The target is a YlbF family regulator from a Clostridiales bacterium.

Target sequence: MAEDMIEMATQRLAAAIRESEEYILYSSLREAVMSDDTNRALLKEYQKAQTALQMTAMAGKQADEDAVQRFSQLSSLLYLNNEVAQYLLAQLRMQKLAGDVFGRLAAAAGLEFDLPGM

Starting minibinder: MDRYDEIADAYIAILEANQGRRFSPEGRRLFRRAVRRIMEKLDSDDDQAILRGHGASLLALVALANGDEERLAEILEELEQ

Backbone model:
């Protein structure tokens, strides 16, 4: 059945992703950051500020200057924190890997539609 | 028509539609330059460039949405360091 074949291929692709250097580093760094209360709190505050500003900007609303300053301060703190910064880099690399995989799949399968994140 | 310019123009069009107004020619030009520098950093193999591009992307978008040309110029200057 075609669905069984697609599922098996999906499982093989997922295993290849999990064996990648990008995933192993990402998984290890995530575990390290999430186990440290200070690092976890910094990352959470950064992500909250980021999401709020992104949603405001994309909705076409003007962002409060205090919110922009807060995000800038959190970014500076995050980039000085080597452990959290390395985790963010690993996350960005995983996002790029996933996008490359989706792009290759679409091209190989002959799919012609707009891809998220391209 | 390069890909980076198309990305920048798409964001400008979305924000202009959502605000019901047009940004100034200078604001749009600065934003297009900022997007180009940001995308170049994000597409690089340099960890510090990637982090700087990631942080700058939201700030540039917000600065455009706020009509803050001075802030866009500051962001662009920092990206070019």
């Amino acid at each position: 059945m075609a669905e069984d074949m697609i599922e098996m291929a999906t499982q093989r692709l997922a295993a290849a992703i999990r064996e990648s250097e990008e995933y192993i580093l990402y998984s290890s760094l995530r575990e390290a950051v999430m186990s440290d209360d200070t690092n976890r709190a910094l990352l959470k505050e950064y992500q909250k500020a980021q999401t709020a500003l992104q949603m405001t900007a994309m909705a076409g609303k003007q962002a409060d200057e205090d919110a922009v300053q807060r995000f800038s301060q959190l970014s500076s703190l995050l980039y000085l924190n080597n452990e959290v910064a390395q985790y963010l880099l690993a996350q960005l690399r995983m996002q790029k890997l996933a996008g490359d995989v989706f792009g290759r799949l679409a091209a190989a399968a002959g799919l012609e539609f707009d891809l998220p994140g391209m | 028509m390069d890909r980076y310019d198309e990305i920048a123009d798409a964001y400008i069009a979305i924000l202009e539609a959502n605000q019901g107004r047009r940004f100034s020619p200078e604001g749009r030009r600065l934003f297009r330059r900022a997007v180009r520098r940001i995308m170049e950093k994000l597409d690089s193999d340099d960890d510090q460039a990637i982090l700087r591009g990631h942080g700058a992307s939201l700030l540039a978008l917000v600065a455009l949405a706020n009509g803050d040309e001075e802030r866009l110029a500051e962001i662009l200057e920092e990206l070019e360091q």

Every complex here is a computed model, and every binding outcome is a prediction drawn from those models rather than a measurement.

## Round 1: D47E+I50R

D47E+I50R likely disfavors complex formation by a wide margin. In the starting binder's third helix, Asp47 forms a salt bridge with target Arg93, and both Asp47 and Ile50 rest against target Leu89. The variant cannot be placed reliably on the target, so its contacts are unknown. Putting a charged arginine beside a leucine is a plausible cost, but the longer acid at 47 could also matter.

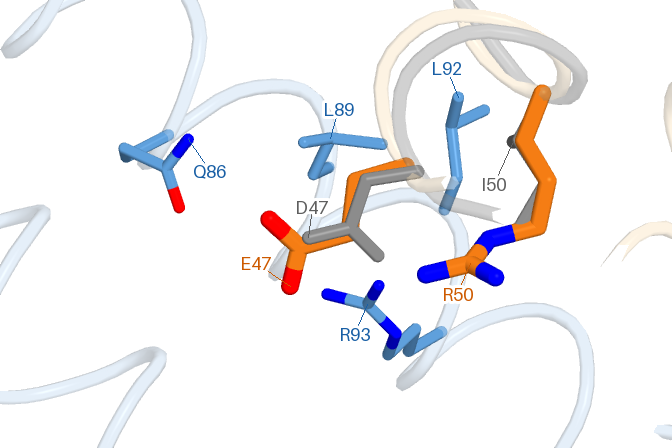
D47E+I50R laid onto the earlier pose, with old side chains gray, new ones orange, and target residues including Leu89, Leu92 and Arg93 blue. Each close-up shows one of several predicted models, with close polar atoms joined by dashes; some don't hold up in repeat predictions, and the text doesn't count them.

## Round 2: R3Y+L51I

The R3Y+L51I variant is predicted to bind far less avidly than the starting design. Binder Arg3 has no lasting contact, whereas Leu51 nestles against target Tyr79, Leu88 and Leu89, with a hydrogen bond from its backbone to Tyr79. That makes the reshaped side chain at 51 the natural suspect, though the variant yields no trustworthy complex and R3Y cannot be excluded.

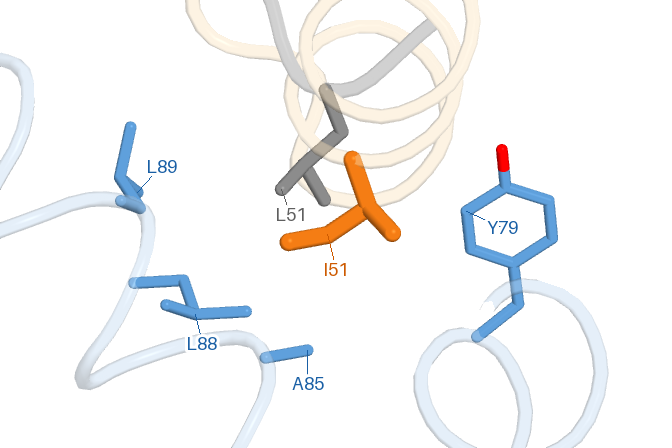
L51I beside target Tyr79, Leu88 and Leu89.

## Round 3: A65Y

Introduce A65Y and what you get is a steep decline in predicted binding. Binder Ala65, on the third helix, only grazes target Ala57, Lys61 and Gln62. With tyrosine there, no dependable binding arrangement emerges. My inference is that the space suits a methyl group and cannot take an aromatic ring.

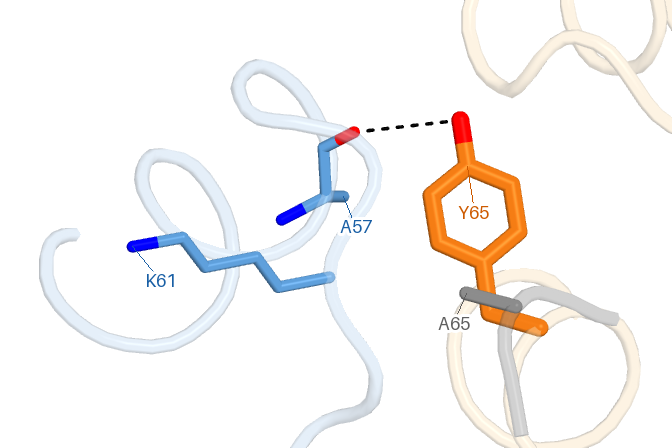
A65Y near target Ala57 and Lys61.

## Round 4: G55I

G55I is predicted to favor complex formation. Binder Gly55 offers only a backbone hydrogen bond to target Tyr79, while isoleucine lies against target Phe71, Ser75 and Tyr79. Binder Arg52 also comes to lean on Tyr79, although the backbone bonds to it from positions 51 and 55 disappear.

A side chain probably helps by occupying space that glycine leaves empty, and replacing a flexible glycine may also steady the helix. G55I is carried forward.

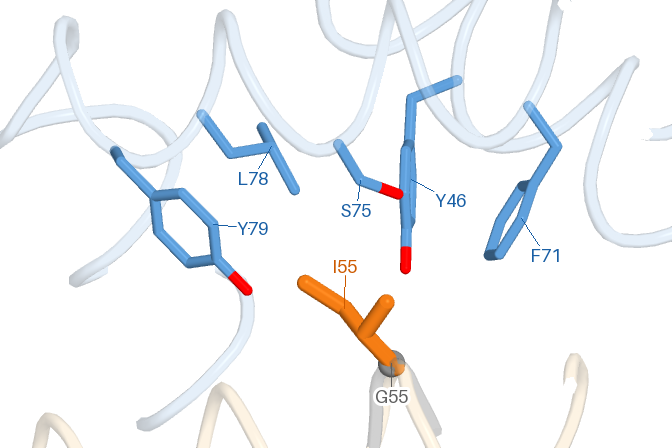
G55I among target Phe71, Ser75, Leu78 and Tyr79.

## Round 5: H54F+A65H

The H54F+A65H variant is expected to bind much less avidly than the best design so far. Binder His54 hydrogen-bonds to target Gln50 and touches Leu92, and binder Ala65 now sits against target Ala57. The variant's placement is too uncertain to read contacts from. Either change could be responsible, since phenylalanine cannot keep the hydrogen bond and histidine puts a ring at 65 again.

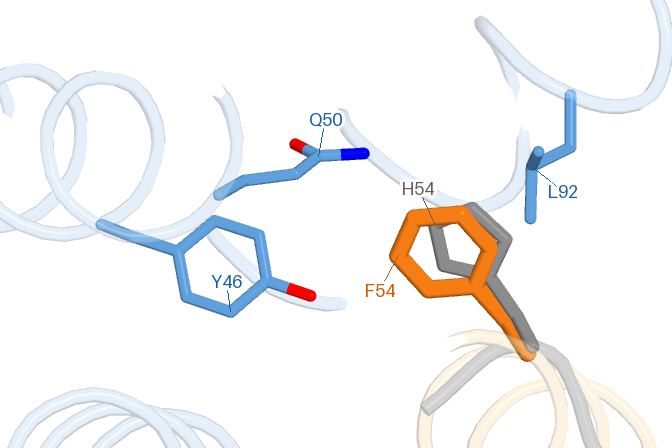
H54F with target Tyr46, Gln50 and Leu92.

## Round 6: L58M+A65V

With L58M+A65V, you get a decline in predicted binding. Binder Leu58 fits among target Gln50, Leu53, Gln54 and Phe71, and methionine keeps all but Gln50. Binder Val65 meets target Ala57 just as alanine does. The lost contact, methionine's flexibility or extra bulk at 65 might each contribute.

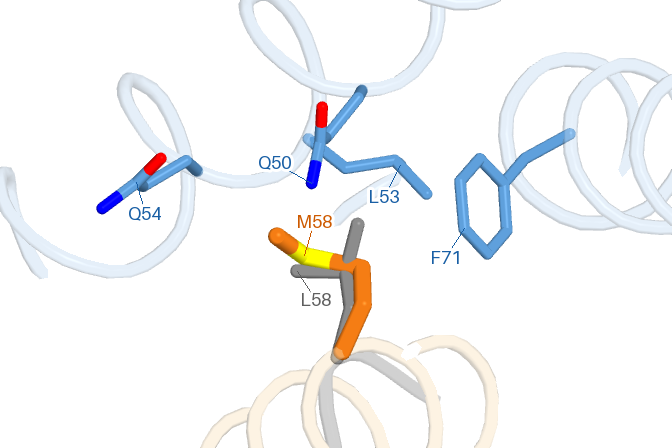
L58M among target Gln50, Leu53, Gln54 and Phe71.

## Round 7: V62A

V62A likely leaves complex formation about where it is. Binder Val62 presses on target Leu53, while alanine merely brushes target Ala63 and Val68. The binder's first helix also rearranges its contacts, with Leu15 and Asn18 trading target Met58 for Gly60. The valine contact seems dispensable, or else is compensated. With no gain, the change is not kept.

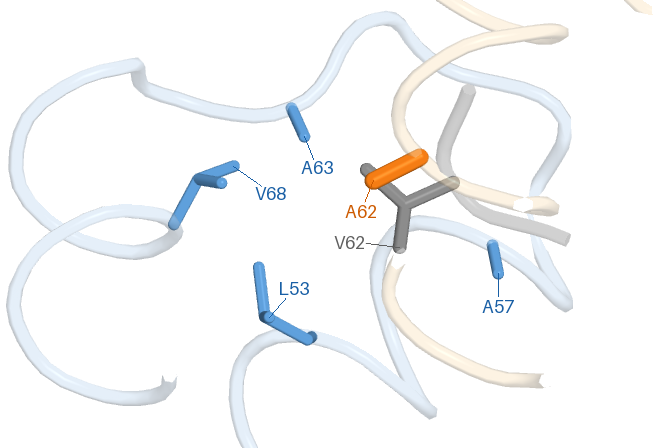
V62A near target Leu53, Ala63 and Val68.

## Round 8: I55V+V62T

The I55V+V62T variant is predicted to bind about as well as the best design so far. Binder Val55 still reaches target Phe71, Ser75 and Tyr79, so a slightly smaller side chain appears to suffice. Binder Thr62 largely lets go of target Leu53, again suggesting that position 62 contributes little. Neither change is retained.

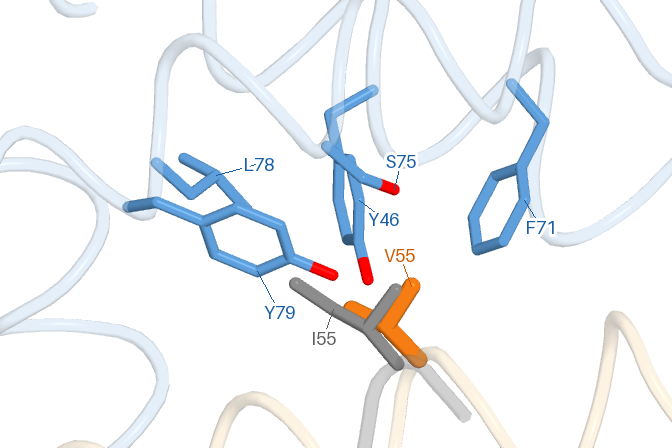
I55V facing target Phe71, Ser75 and Tyr79.

## Round 9: L15I+H54N

Introduce L15I+H54N and the predicted binding improves. Binder Leu15 lies on target Met58, whereas Ile15 only skims Ala57 and Gly60. Its neighbors on the first helix gain contacts, though: Tyr11 meets target Met58, Asn18 meets target Ala59, and Gln19 hydrogen-bonds to the backbone of target Gly60.

Binder Asn54 stays against target Leu92 but lacks histidine's bond to Gln50. A better-seated first helix may explain the gain, but neither change is isolated here. Both are carried forward.

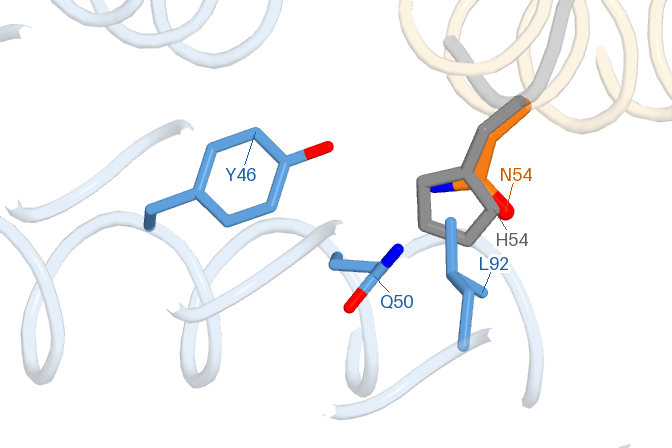
H54N beside target Tyr46, Gln50 and Leu92.

## Round 10: D47N+L59Q

D47N+L59Q is predicted to strongly disfavor complex formation. Binder Asn47 still touches target Leu89, but the salt bridge to target Arg93 becomes an ordinary hydrogen bond. Binder Leu59 covers part of target Phe71, which the polar Gln59 hardly reaches. Losing the charge pair, the nonpolar contact or both could account for the drop.

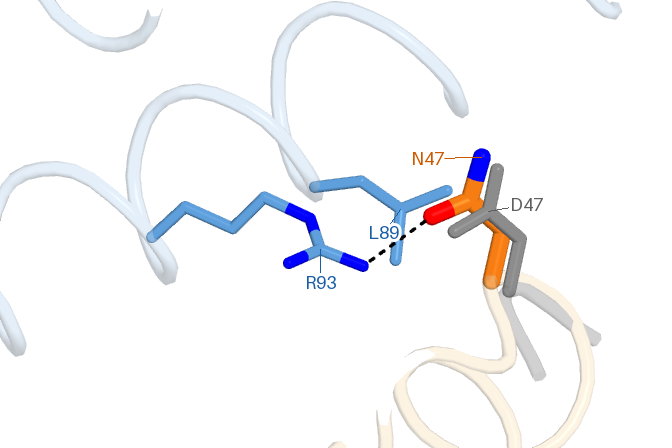
D47N with target Leu89 and Arg93.

## Round 11: Q19S+L51V

The Q19S+L51V variant is expected to bind about as avidly as the best design so far. Binder Ser19 remains against target Gly60 without glutamine's hydrogen bond. Binder Val51 keeps leucine's contact with target Tyr79 and adds Leu89. Valine branches next to the backbone just as isoleucine does, so branching alone is a poor explanation for round 2. The pair is not adopted.

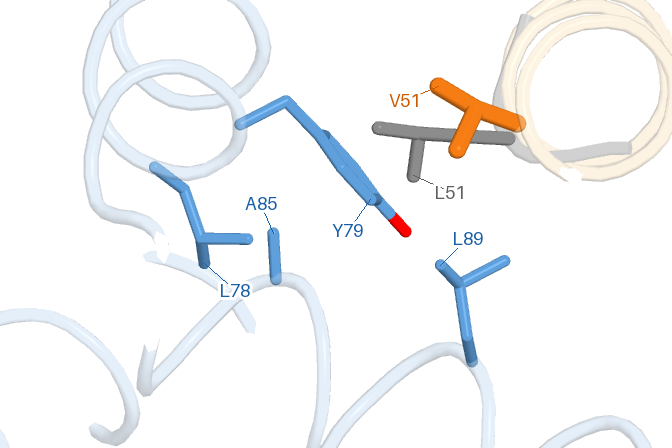
L51V near target Tyr79, Ala85 and Leu89.

## Round 12: I15T+I50F

Make I15T+I50F and you get a large fall in computed binding. Binder Ile50 sits on target Leu89 and Leu92, while phenylalanine leaves Leu89 and extends toward the charged Arg93 and Lys96. Binder Thr15 makes no persistent contact, and Tyr11, Ile14 and Asn18 on the same helix lose their interactions with target Met58. Both nonpolar patches are disturbed, so the blame cannot be assigned to one change.

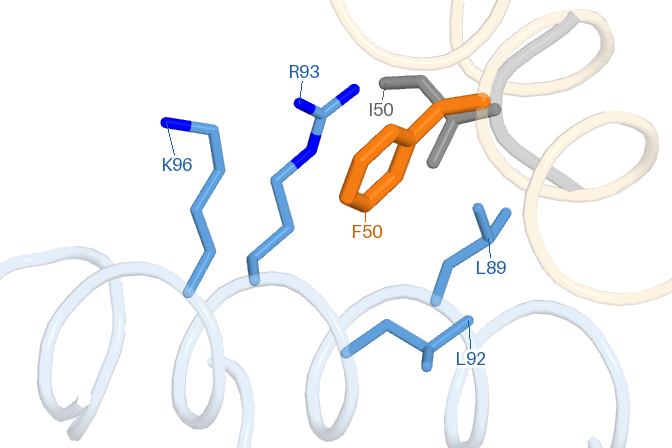
I50F alongside target Leu89, Leu92, Arg93 and Lys96.

## Round 13: L58T+N66R

L58T+N66R likely favors complex formation. Binder Thr58 keeps leucine's contacts with target Gln50, Leu53, Gln54 and Phe71, and adds hydrogen bonds to those glutamines. Having both a methyl and a hydroxyl seems to suit this partly polar site. Binder Arg66, like the asparagine it replaces, touches target Gln62 and bonds to the Ala63 backbone, but it also forms a salt bridge with target Glu65.

Elsewhere, binder Asn54 gains hydrogen bonds to target Tyr46 and Gln50, and binder Ile15 takes over from Leu61 against target Ala57. Both changes add polar partners and either may drive the gain. Both are carried forward.

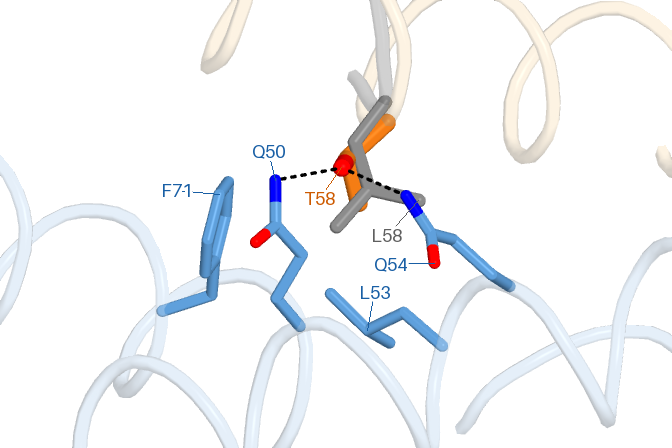
L58T surrounded by target Gln50, Leu53, Gln54 and Phe71.

## Round 14: L42Y+L59Y

The L42Y+L59Y variant is predicted to bind about as well as the best design so far. Position 42, on the binder's second helix, scarcely reaches target Lys96 with either side chain. Binder Tyr59 preserves the contact with target Phe71 and adds a hydrogen bond to Ser72. That may be offset by binder Asn54 losing its bond to target Tyr46 and its backbone bond to Gln50. Neither change is kept.

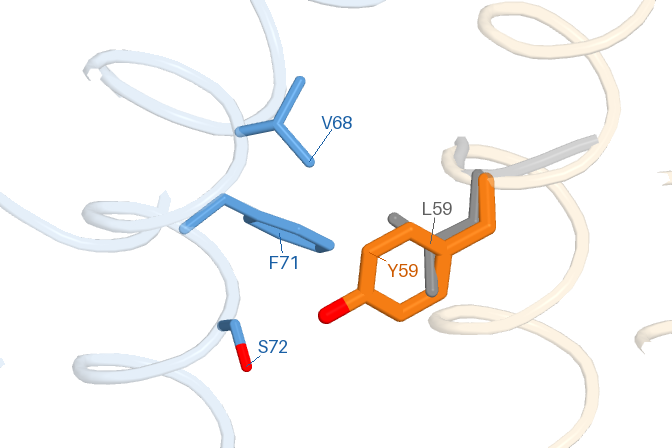
L59Y beside target Val68, Phe71 and Ser72.

## Round 15: E6R+L42Y

Introduce E6R+L42Y and there is no real shift in predicted binding. Binder Glu6 has no stable target partner, while Arg6 forms a salt bridge with target Asp114. Binder Tyr42 stays at the fringe, and Asn54 loses the same bonds as in round 14. An added salt bridge evidently does not guarantee a gain, and the pair is set aside.

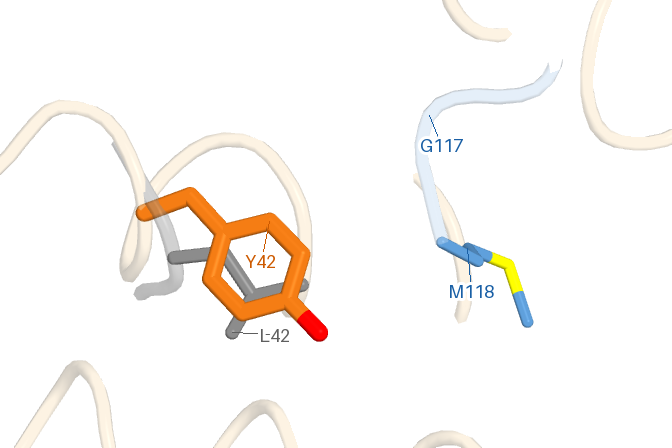
L42Y near target Gly117 and Met118.

## Round 16: Q19A+L42Y

Q19A+L42Y likely leaves complex formation essentially unaffected. Binder Ala19 still touches target Gly60 but cannot make glutamine's hydrogen bond, and binder Tyr42 loses even the faint contact with target Lys96. The same Asn54 bonds drop out again. Together with round 11, this suggests that the hydrogen bond from position 19 is optional. The design stays as it is.

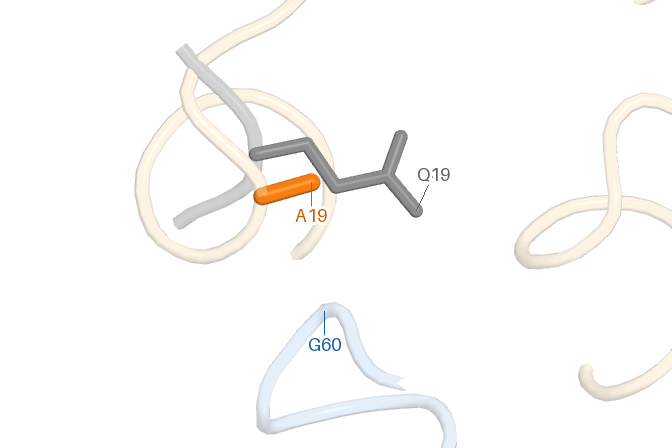
Q19A next to target Gly60.

## Round 17: I14Y+N54H

The I14Y+N54H variant is expected to bind much like the best design so far. Binder Tyr14 rests on target Met58 as isoleucine does. Binder His54 bonds to target Gln50 and touches Leu92, but leans on Tyr46 instead of hydrogen-bonding to it, while binder Ile50 slips off Leu92. Histidine seems an adequate substitute here, which cautions against crediting round 9 to asparagine alone. Neither change is retained.

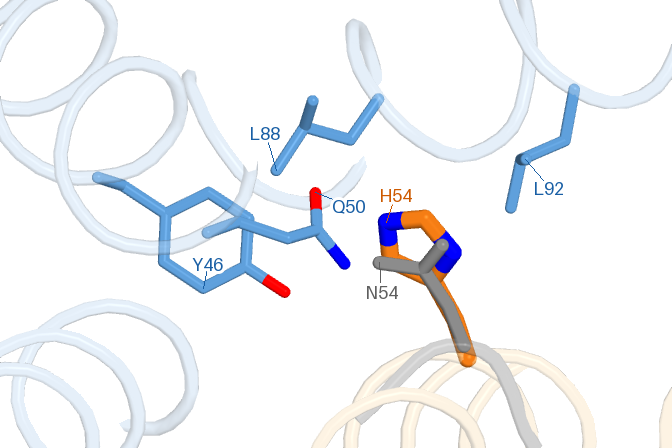
N54H among target Tyr46, Gln50, Leu88 and Leu92.

## Round 18: N54H+I55D

With N54H+I55D, you get no appreciable shift in predicted binding. Binder Asp55 keeps isoleucine's contacts with target Phe71 and Tyr79 and hydrogen-bonds to Tyr46, Ser75 and Tyr79. Binder His54 bonds to target Gln50 and lies against Tyr46, Leu88 and Leu92. The backbone of binder Leu51 regains its bond to Tyr79, while Ile50 again loses Leu92.

The hydroxyl groups lining the pocket probably repay the cost of taking aspartate out of water, letting it stand in for a nonpolar residue. The pair is not carried forward.

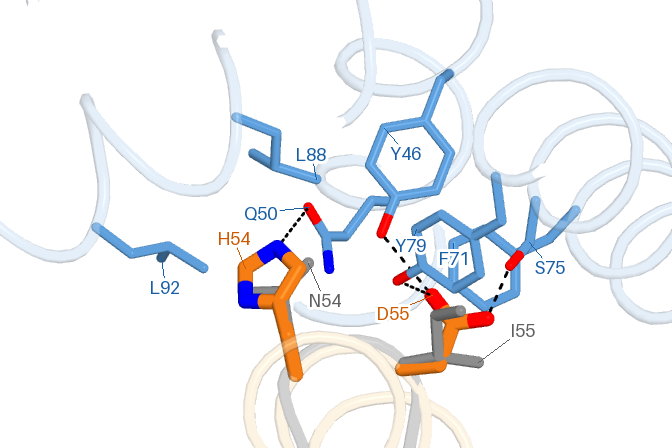
N54H+I55D with target Tyr46, Gln50, Phe71, Ser75, Tyr79 and Leu92.

## What the predictions favor

The best design overall comes from round 13 and carries L15I+H54N+G55I+L58T+N66R. It is predicted to bind far better than the starting design, and its interface is modeled with confidence.

Final sequence: MDRYDEIADAYIAIIEANQGRRFSPEGRRLFRRAVRRIMEKLDSDDDQAILRGNIASTLALVALARGDEERLAEILEELEQ

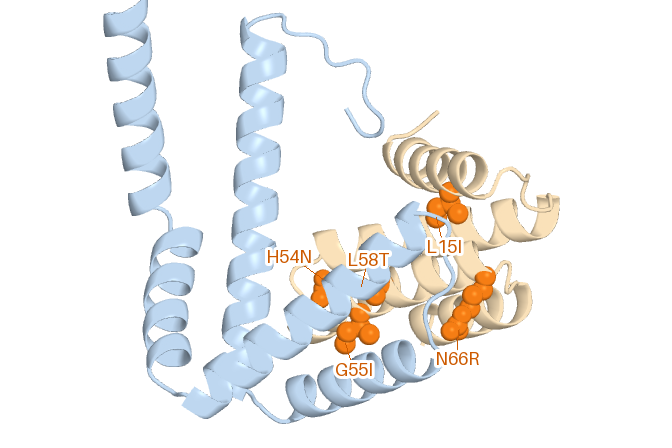
The whole final complex, with the target pale blue, the binder pale orange, and side chains that differ from the start as orange spheres.

The predictions favor a binder whose third helix carries most of the interface. The clearest preference is for a side chain at 55 to engage target Phe71, Ser75 and Tyr79. Isoleucine improves on glycine by itself, and valine and aspartate hold up in paired changes. Nearby, the models favor asparagine or histidine at 54, facing target Gln50. They also favor the combination of threonine at 58, bonding to target Gln50 and Gln54, with arginine at 66, pairing with target Glu65.

The better designs also keep binder Asp47 opposite target Arg93, aliphatic residues at 50 and 51 against target Leu89, and leucine or tyrosine at 59 against target Phe71. On the binder's first helix, Tyr11, Ile14, Ile15 and Asn18 gather around target Met58. Binder positions 19, 42 and 62 tolerate the substitutions tried.

The things to avoid are glycine at 55 and a bulky ring at 65. Glutamate or asparagine at 47, arginine or phenylalanine at 50, isoleucine at 51, phenylalanine at 54, methionine at 58, glutamine at 59 and threonine at 15 also accompany weaker predicted binding, though each appears only alongside another change.